Our target is a RelE/ParE family toxin of a type II toxin-antitoxin system, from an unclassified Flavobacterium.

Target sequence: MNYSLKILAVSKQDIKEIALWYGGKQSNLEKKFINAVKKEVSIIHKNPFLYQIRYDDVRIAFTATFPYSIHFTIYQTTIVIKAVYHTSRNSKIWVNQD

Starting nanobody, numbered sequentially along the chain: EVQLVESGGGLVQPGGSLRLSCAASGRISFFSQMGWYRQAPGKGRELVAGIIIGTGSTGYADSVKGRFTISRDNAKNTLYLQMNSLRPEDTAVYYCAFLRVAPGPDPSADKLYWGQGTLVTVSS

Predicted structure:
């Protein structure tokens, strides 16, 4: 069970964007958010198969305290963190107007 | 930031085909979406086709289903629209669009980017 872990560059940038948004609200929230993400990523790293596939080959974990989903895949022996998004964000295609 | 450059427009006869291209540069996230819109003279801009970058899921307006195909070359970061069986009512300026879906709780942080447009004229 020795998986390597990779966080995509775009995912690191998204984490930073969220953290800065929280820092703008209260300075202590930036660090608390980053720690919540690190804690959940550590849980994923230890046992990624605890999480069922939700769509395609993607698994979803949720941070404690903060309402964020972490989307990841397992490719061979590598865990890839693909996205960290607020649970209110939908991934629907624009098929209608506007 | 994201920059979009369209190409491939032109004059074509009814029943003909064209392939539009949109080269994208900038930050592309997993849930970002790209798409094609069009605006005919005197009309509003309407969605033609869209694709979610990370999943590859596609969607089409009813008026183009079966005739148009959206696709993307992930390596080149280029979006395509293959337009077959073209009709005079497909005449419009076609715009590439990129929706950056912000990861945080504020939906007003979402950003929609537009290309300059490429003219498609379908006329005998």

The structures and effects we discuss are a model's predictions, plausible but untested by experiment.

## Trial 1: Position 52

We begin in the nanobody's CDR2, with threonine in place of Ile52. What this does to predicted binding, relative to the starting design, is essentially nothing. Isoleucine rests against the target's Ser91, whereas threonine hydrogen-bonds to the backbone of the target's Lys92. The trade seems even, so we keep the starting design.

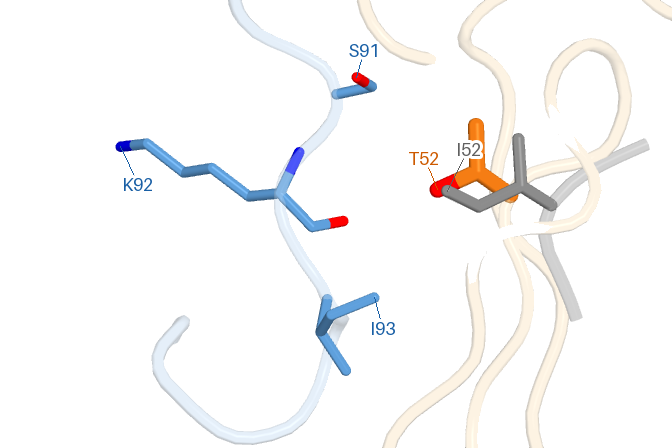
Threonine in place of Ile52 near the target's Ser91, Lys92 and Ile93, with the old side chain gray, the new one orange and target residues blue. In every panel, a dashed line is a polar contact in that particular model; the text follows the consensus of the predictions, so the two can differ.

## Trial 2: Positions 29 and 55

Now take proline in place of Ser29 in CDR1, with asparagine in place of Thr55 in CDR2. Compared with the starting design, this binder shows a loss of predicted affinity. Proline has no hydroxyl, and serine's hydrogen bond to the target's Tyr85 disappears. Asparagine gives up threonine's packing on the target's Tyr55, and the binder's Phe31 leaves the target's Ser91. Either substitution could be responsible.

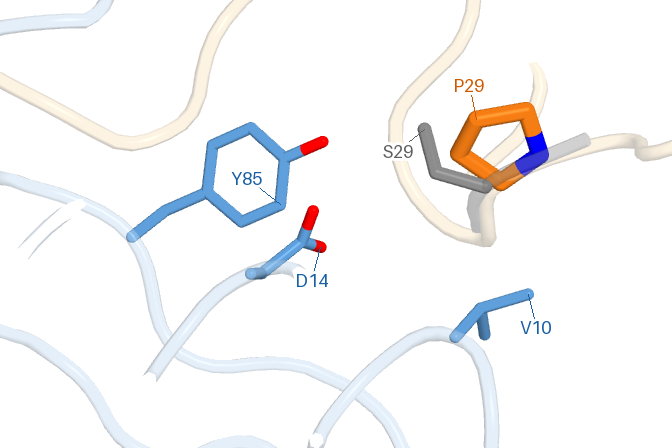
Proline in place of Ser29, with the target's Val10, Asp14 and Tyr85.

## Trial 3: Position 103

With isoleucine in place of Pro103 in CDR3, modelled binding comes out far weaker than for the starting design. Proline nestles against the target's Asp14, Glu17, Ile18 and Tyr85, while its backbone hydrogen-bonds to that of the target's His86. The variant cannot be placed reliably. Isoleucine is also nonpolar, so proline's compact, rigid ring may be what matters.

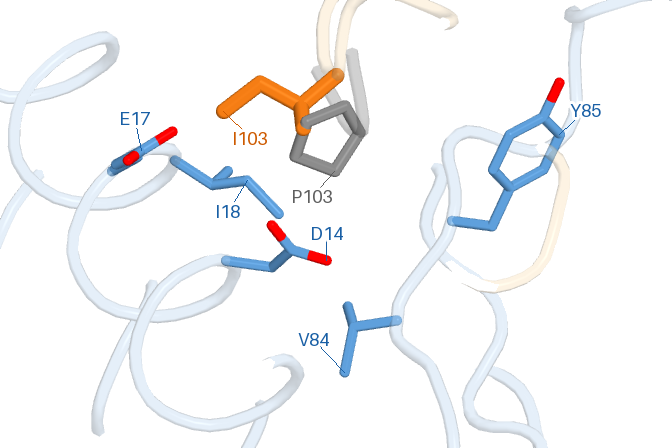
Isoleucine in place of Pro103, with the target's Asp14, Glu17, Ile18 and Tyr85.

## Trial 4: Positions 33 and 107

Here we have tryptophan in place of both Gln33 in CDR1 and Pro107 in CDR3. The predicted effect is to reduce binding relative to the starting design. Glutamine lies against the target's Trp94, and proline only grazes the target's Arg89. Two bulky rings may be hard to accommodate, but the variant's position is too uncertain to tell.

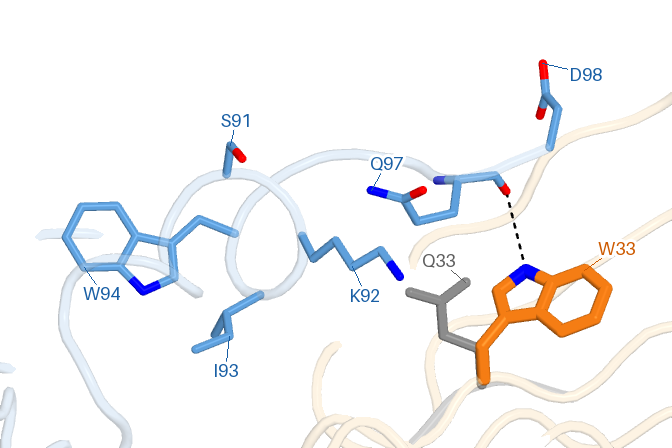
Tryptophan in place of Gln33, with target residues including Lys92, Ile93 and Trp94.

## Trial 5: Position 104

The binder carrying proline in place of Gly104, in CDR3, shows no real change in predicted affinity. Glycine only brushes the target, while proline packs against the target's Glu17, Ile18 and Trp21. The binder's Asp106 also reaches that tryptophan. However, the binder's Arg100 loses its salt bridge to the target's Asp14, and its Phe31 leaves the target's Ser91. Gains and losses may cancel, and the starting design stays.

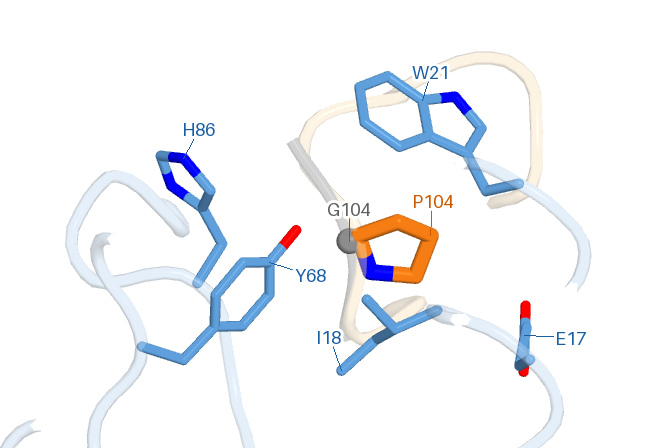
Proline in place of Gly104, with the target's Glu17, Ile18 and Trp21.

## Trial 6: Position 104

With tyrosine in place of Gly104, modelled binding comes out stronger than for the starting design. Tyrosine covers the target's Glu17, Ile18 and Trp21, as proline did, but the binder's Arg100 keeps both its salt bridges. The binder's Gln33 gains a hydrogen bond to the backbone of the target's Trp94, and its Val101 meets the target's Arg89, although its Pro103 leaves the target's Glu17.

A broad aromatic ring probably suits this partly nonpolar helix face, and it adds contact without proline's backbone constraint. This becomes the best design so far.

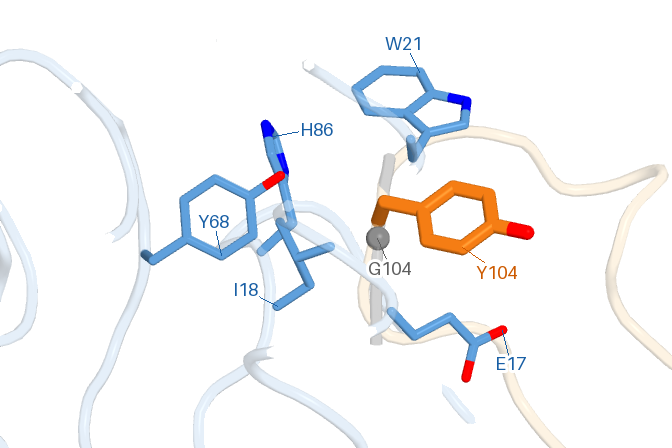
Tyrosine in place of Gly104, with the target's Glu17, Ile18 and Trp21.

## Trial 7: Position 57

Next comes glutamate in place of Ser57 in CDR2, which does essentially nothing to predicted binding relative to the best design so far. Serine has no consistent partner, whereas glutamate reaches the target's Ile93. The binder's Gln33 joins it there, and framework Leu47 meets the target's Val95. A charged group may gain little from a nonpolar neighbor, and we keep serine.

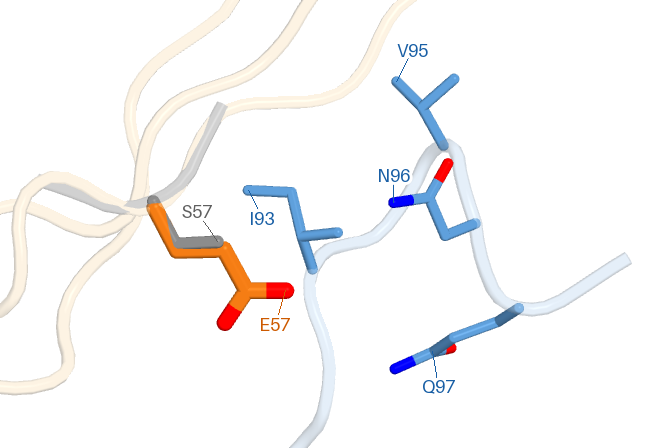
Glutamate in place of Ser57, with the target's Ile93 and Val95.

## Trial 8: Positions 30 and 52

Consider isoleucine in place of Phe30 in CDR1, together with threonine in place of Ile52. Compared with the best design so far, this binder shows a gain in predicted affinity. Position 30 keeps the target's Lys82 and Ala83 and trades the target's Tyr55 for His71. Position 52 goes from skimming the target's Ser91 to packing on its Lys92, and the binder's Phe31 now reaches the target's Ala83.

The smaller isoleucine may let CDR1 settle against the target's strands. Threonine alone was neutral, but in a different background, so we cannot divide the credit. Both substitutions join Tyr104 in the best design so far.

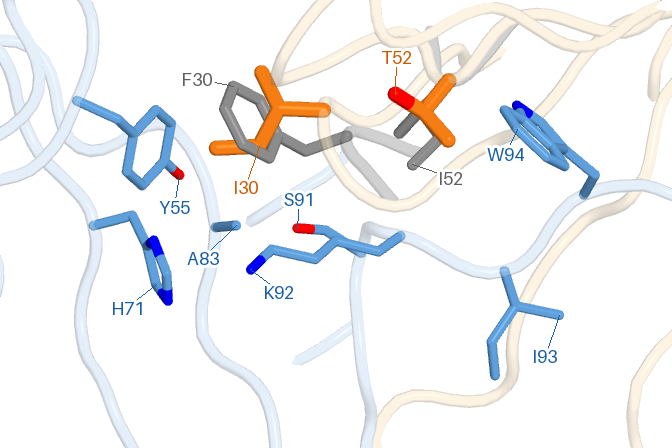
Isoleucine in place of Phe30 and threonine in place of Ile52, with target residues including Tyr55, His71, Ala83 and Lys92.

## Trial 9: Positions 31 and 102

With valine in place of Phe31 in CDR1 and proline in place of Ala102 in CDR3, modelled binding comes out far weaker than for the best design so far. Phenylalanine spans the target's His71, Ala83, Tyr85, Asn90 and Ser91, while valine reaches only the tyrosine. Position 102 keeps its backbone hydrogen bond to the target's Arg89, but the binder's Ile30, Arg100 and Val101 all lose contacts. The missing ring is a plausible cause, though proline may contribute.

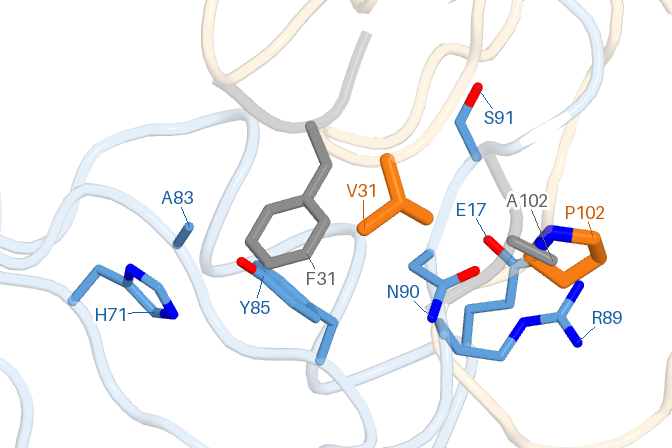
Valine in place of Phe31 and proline in place of Ala102, with target residues including His71, Tyr85 and Arg89.

## Trial 10: Positions 28 and 105

We turn to threonine in place of Ile28 in CDR1 and arginine in place of Pro105 in CDR3. The predicted effect is to reduce binding sharply from the best design so far. Isoleucine hardly meets the target's Val10, but proline sits against the target's Trp21 and His86. A long, charged chain may suit those rings poorly. With no dependable placement for the variant, that remains a guess.

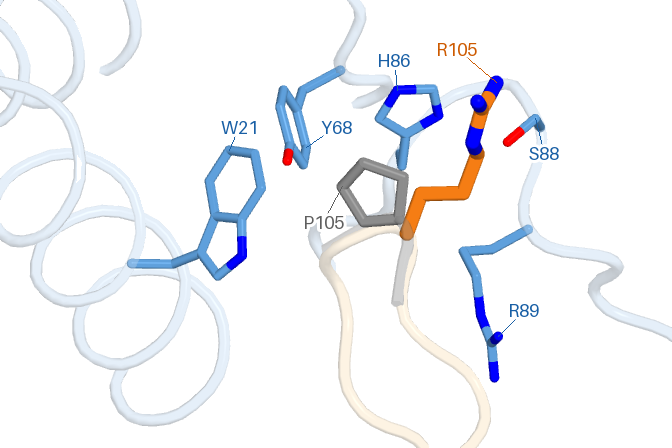
Arginine in place of Pro105, with target residues including Trp21, His86 and Arg89.

## Trial 11: Positions 28 and 31

The binder carrying valine in place of Ile28 and tyrosine in place of Phe31 shows a large loss of predicted affinity against the best design so far. Position 28 still just brushes the target's Val10. Tyrosine keeps the target's Tyr85, Asn90 and Ser91 but loses His71 and Ala83. Although the binder's Ser29 hydrogen-bonds to the target's Tyr85, its Ile30 leaves the target's Lys82 and its Arg100 leaves the target's Asp14. Perhaps even an added hydroxyl displaces the loop, though we cannot exclude valine.

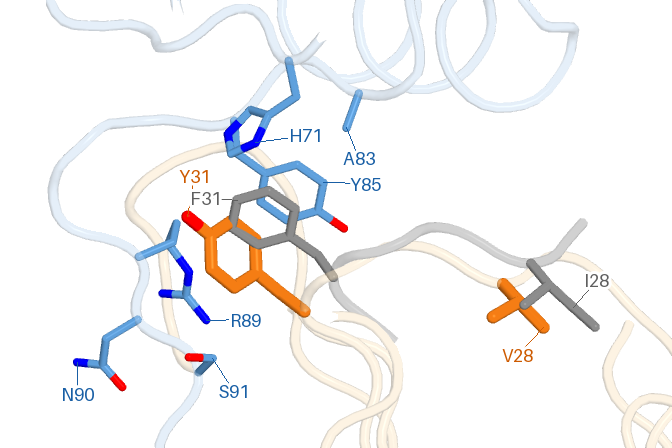
Tyrosine in place of Phe31 and valine in place of Ile28, with target residues including His71, Ala83 and Tyr85.

## Trial 12: Positions 31 and 57

With isoleucine in place of Phe31 and glutamine in place of Ser57, modelled binding comes out far weaker than for the best design so far. Isoleucine abandons all of phenylalanine's partners and merely grazes the target's Val10. Glutamine picks up the target's Tyr55, but the binder's Ile30 and Arg100 lose contacts, and its Val101 loses a backbone hydrogen bond to the target's Tyr85. This suggests that position 31 needs more than a nonpolar side chain, although glutamine's share is unknown.

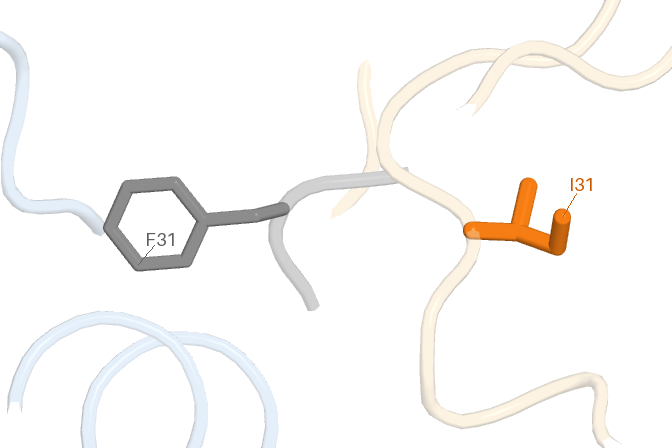
Isoleucine in place of Phe31, with the old binder laid onto the new pose and no target residue near enough to draw.

## Trial 13: Positions 31 and 105

Now we have aspartate in place of Phe31 and phenylalanine in place of Pro105. The expected effect is to reduce binding greatly from the best design so far, and the model finds no trustworthy arrangement. Aspartate puts a small, charged group where a ring lay against the target's His71 and Tyr85. Phenylalanine adds bulk where proline fitted against the target's Trp21 and His86. Either could be disruptive.

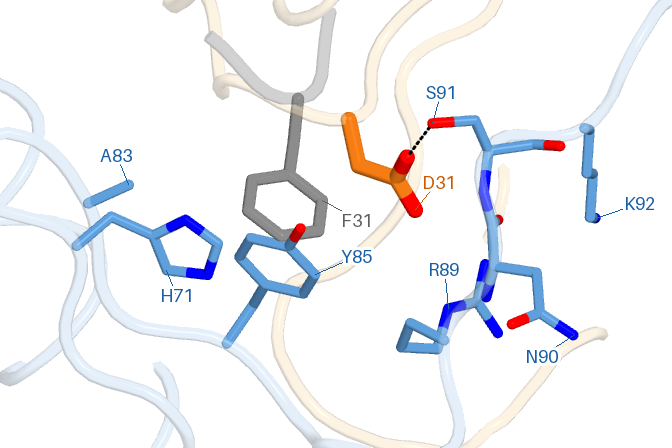
Aspartate in place of Phe31, with target residues including His71, Ala83 and Tyr85.

## Trial 14: Positions 29 and 103

Compared with the best design so far, the binder carrying glycine in place of Ser29 and aspartate in place of Pro103 shows a large loss of predicted affinity. Serine makes only glancing contacts here, while proline packs on the target's Asp14, Ile18 and Tyr85. The variant's placement is unresolved. Aspartate could be repelled by the target's Asp14 and Glu17, and both substitutions may loosen their loops.

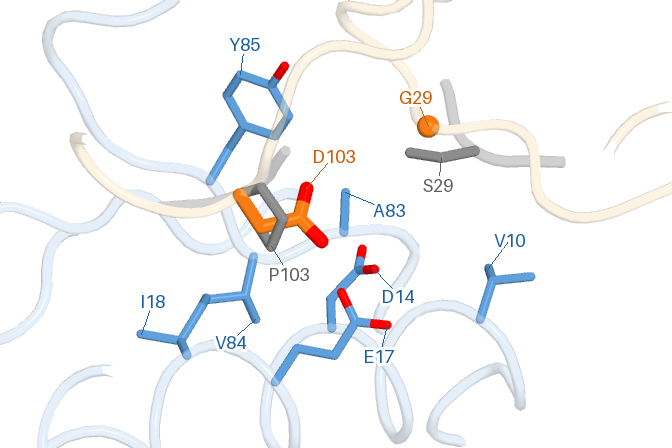
Aspartate in place of Pro103 and glycine in place of Ser29, with target residues including Val10, Asp14, Glu17 and Tyr85.

## Trial 15: Position 103

With tyrosine in place of Pro103, modelled binding comes out far weaker than for the best design so far. We get no credible complex, so nothing visibly replaces proline's packing or its backbone bond to the target's His86. The side chain that helps at position 104 apparently cannot supply the shape needed next door.

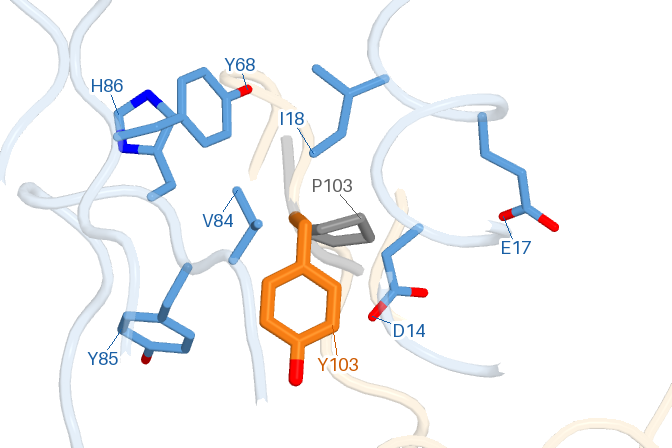
Tyrosine in place of Pro103, with target residues including Asp14, Ile18, Tyr85 and His86.

## Trial 16: Position 103

We return to isoleucine in place of Pro103, now in the best design so far. The predicted effect is to reduce binding sharply, again with no reliable placement. Branched, acidic and aromatic replacements have all fared poorly. Proline probably both fits between the target's Ile18 and Tyr85 and holds the backbone ready to pair with the target's His86.

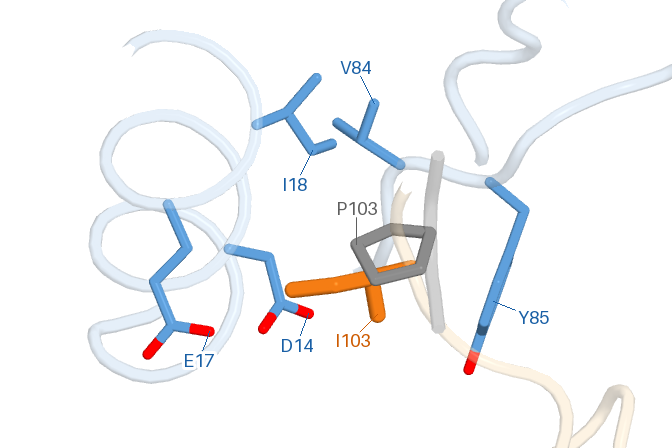
Isoleucine in place of Pro103, with the target's Asp14, Ile18, Val84 and Tyr85.

## Trial 17: Position 105

The binder carrying isoleucine in place of Pro105 shows a loss of predicted affinity against the best design so far. Isoleucine keeps the target's His86 but gives up Trp21 for Ser88 and Arg89, and the binder's Val101 loses its packing on that arginine. Proline's fit against the tryptophan, or its stiffening of the loop, may be hard to replace.

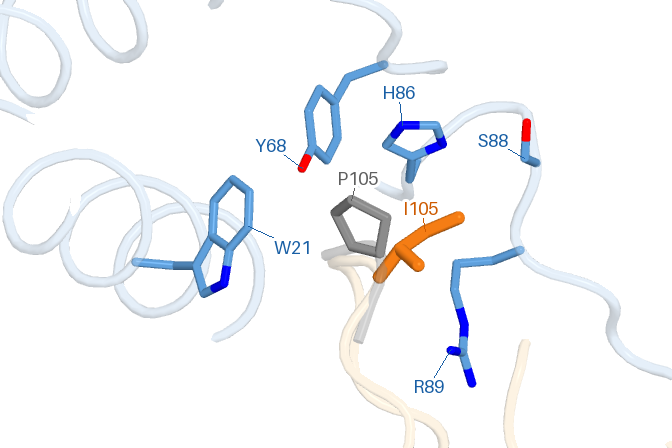
Isoleucine in place of Pro105, with the target's Trp21, His86, Ser88 and Arg89.

## What the target wants

The best design overall comes from trial 8, with isoleucine in place of Phe30, threonine in place of Ile52 and tyrosine in place of Gly104. It is predicted to bind far better than the starting design, with moderate confidence in the interface.

Final sequence: EVQLVESGGGLVQPGGSLRLSCAASGRISIFSQMGWYRQAPGKGRELVAGITIGTGSTGYADSVKGRFTISRDNAKNTLYLQMNSLRPEDTAVYYCAFLRVAPYPDPSADKLYWGQGTLVTVSS

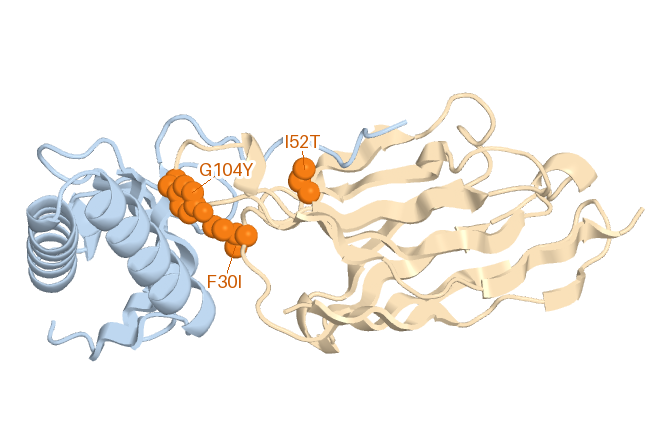
The final complex, with the target pale blue, the binder pale orange and the side chains that differ from the start as orange spheres.

The predictions favor a CDR3 with prolines at 103 and 105 flanking an aromatic tyrosine at 104, together covering the target's Ile18, Trp21, Tyr85 and His86. The backbone of binder residues 101 to 103 hydrogen-bonds to the target's Tyr85, His86 and Arg89. The binder's Arg100 pairs with the target's Asp14 and Glu17, and its Asp110 with the target's Arg89, though neither salt-bridging residue was substituted.

In CDR1, the predictions favor phenylalanine at 31, against the target's His71, Ala83 and Tyr85, and retain Gln33 beside the target's Trp94. They favor isoleucine at 30 as a pair with threonine at 52 in CDR2.

Above all, they argue against replacing the binder's Pro103 or Pro105. The same caution applies to its Phe31, even for tyrosine, although every substitution there came with a second one. Extra contacts alone are not enough: predicted binding improves where new packing leaves the backbone bonds and salt bridges intact.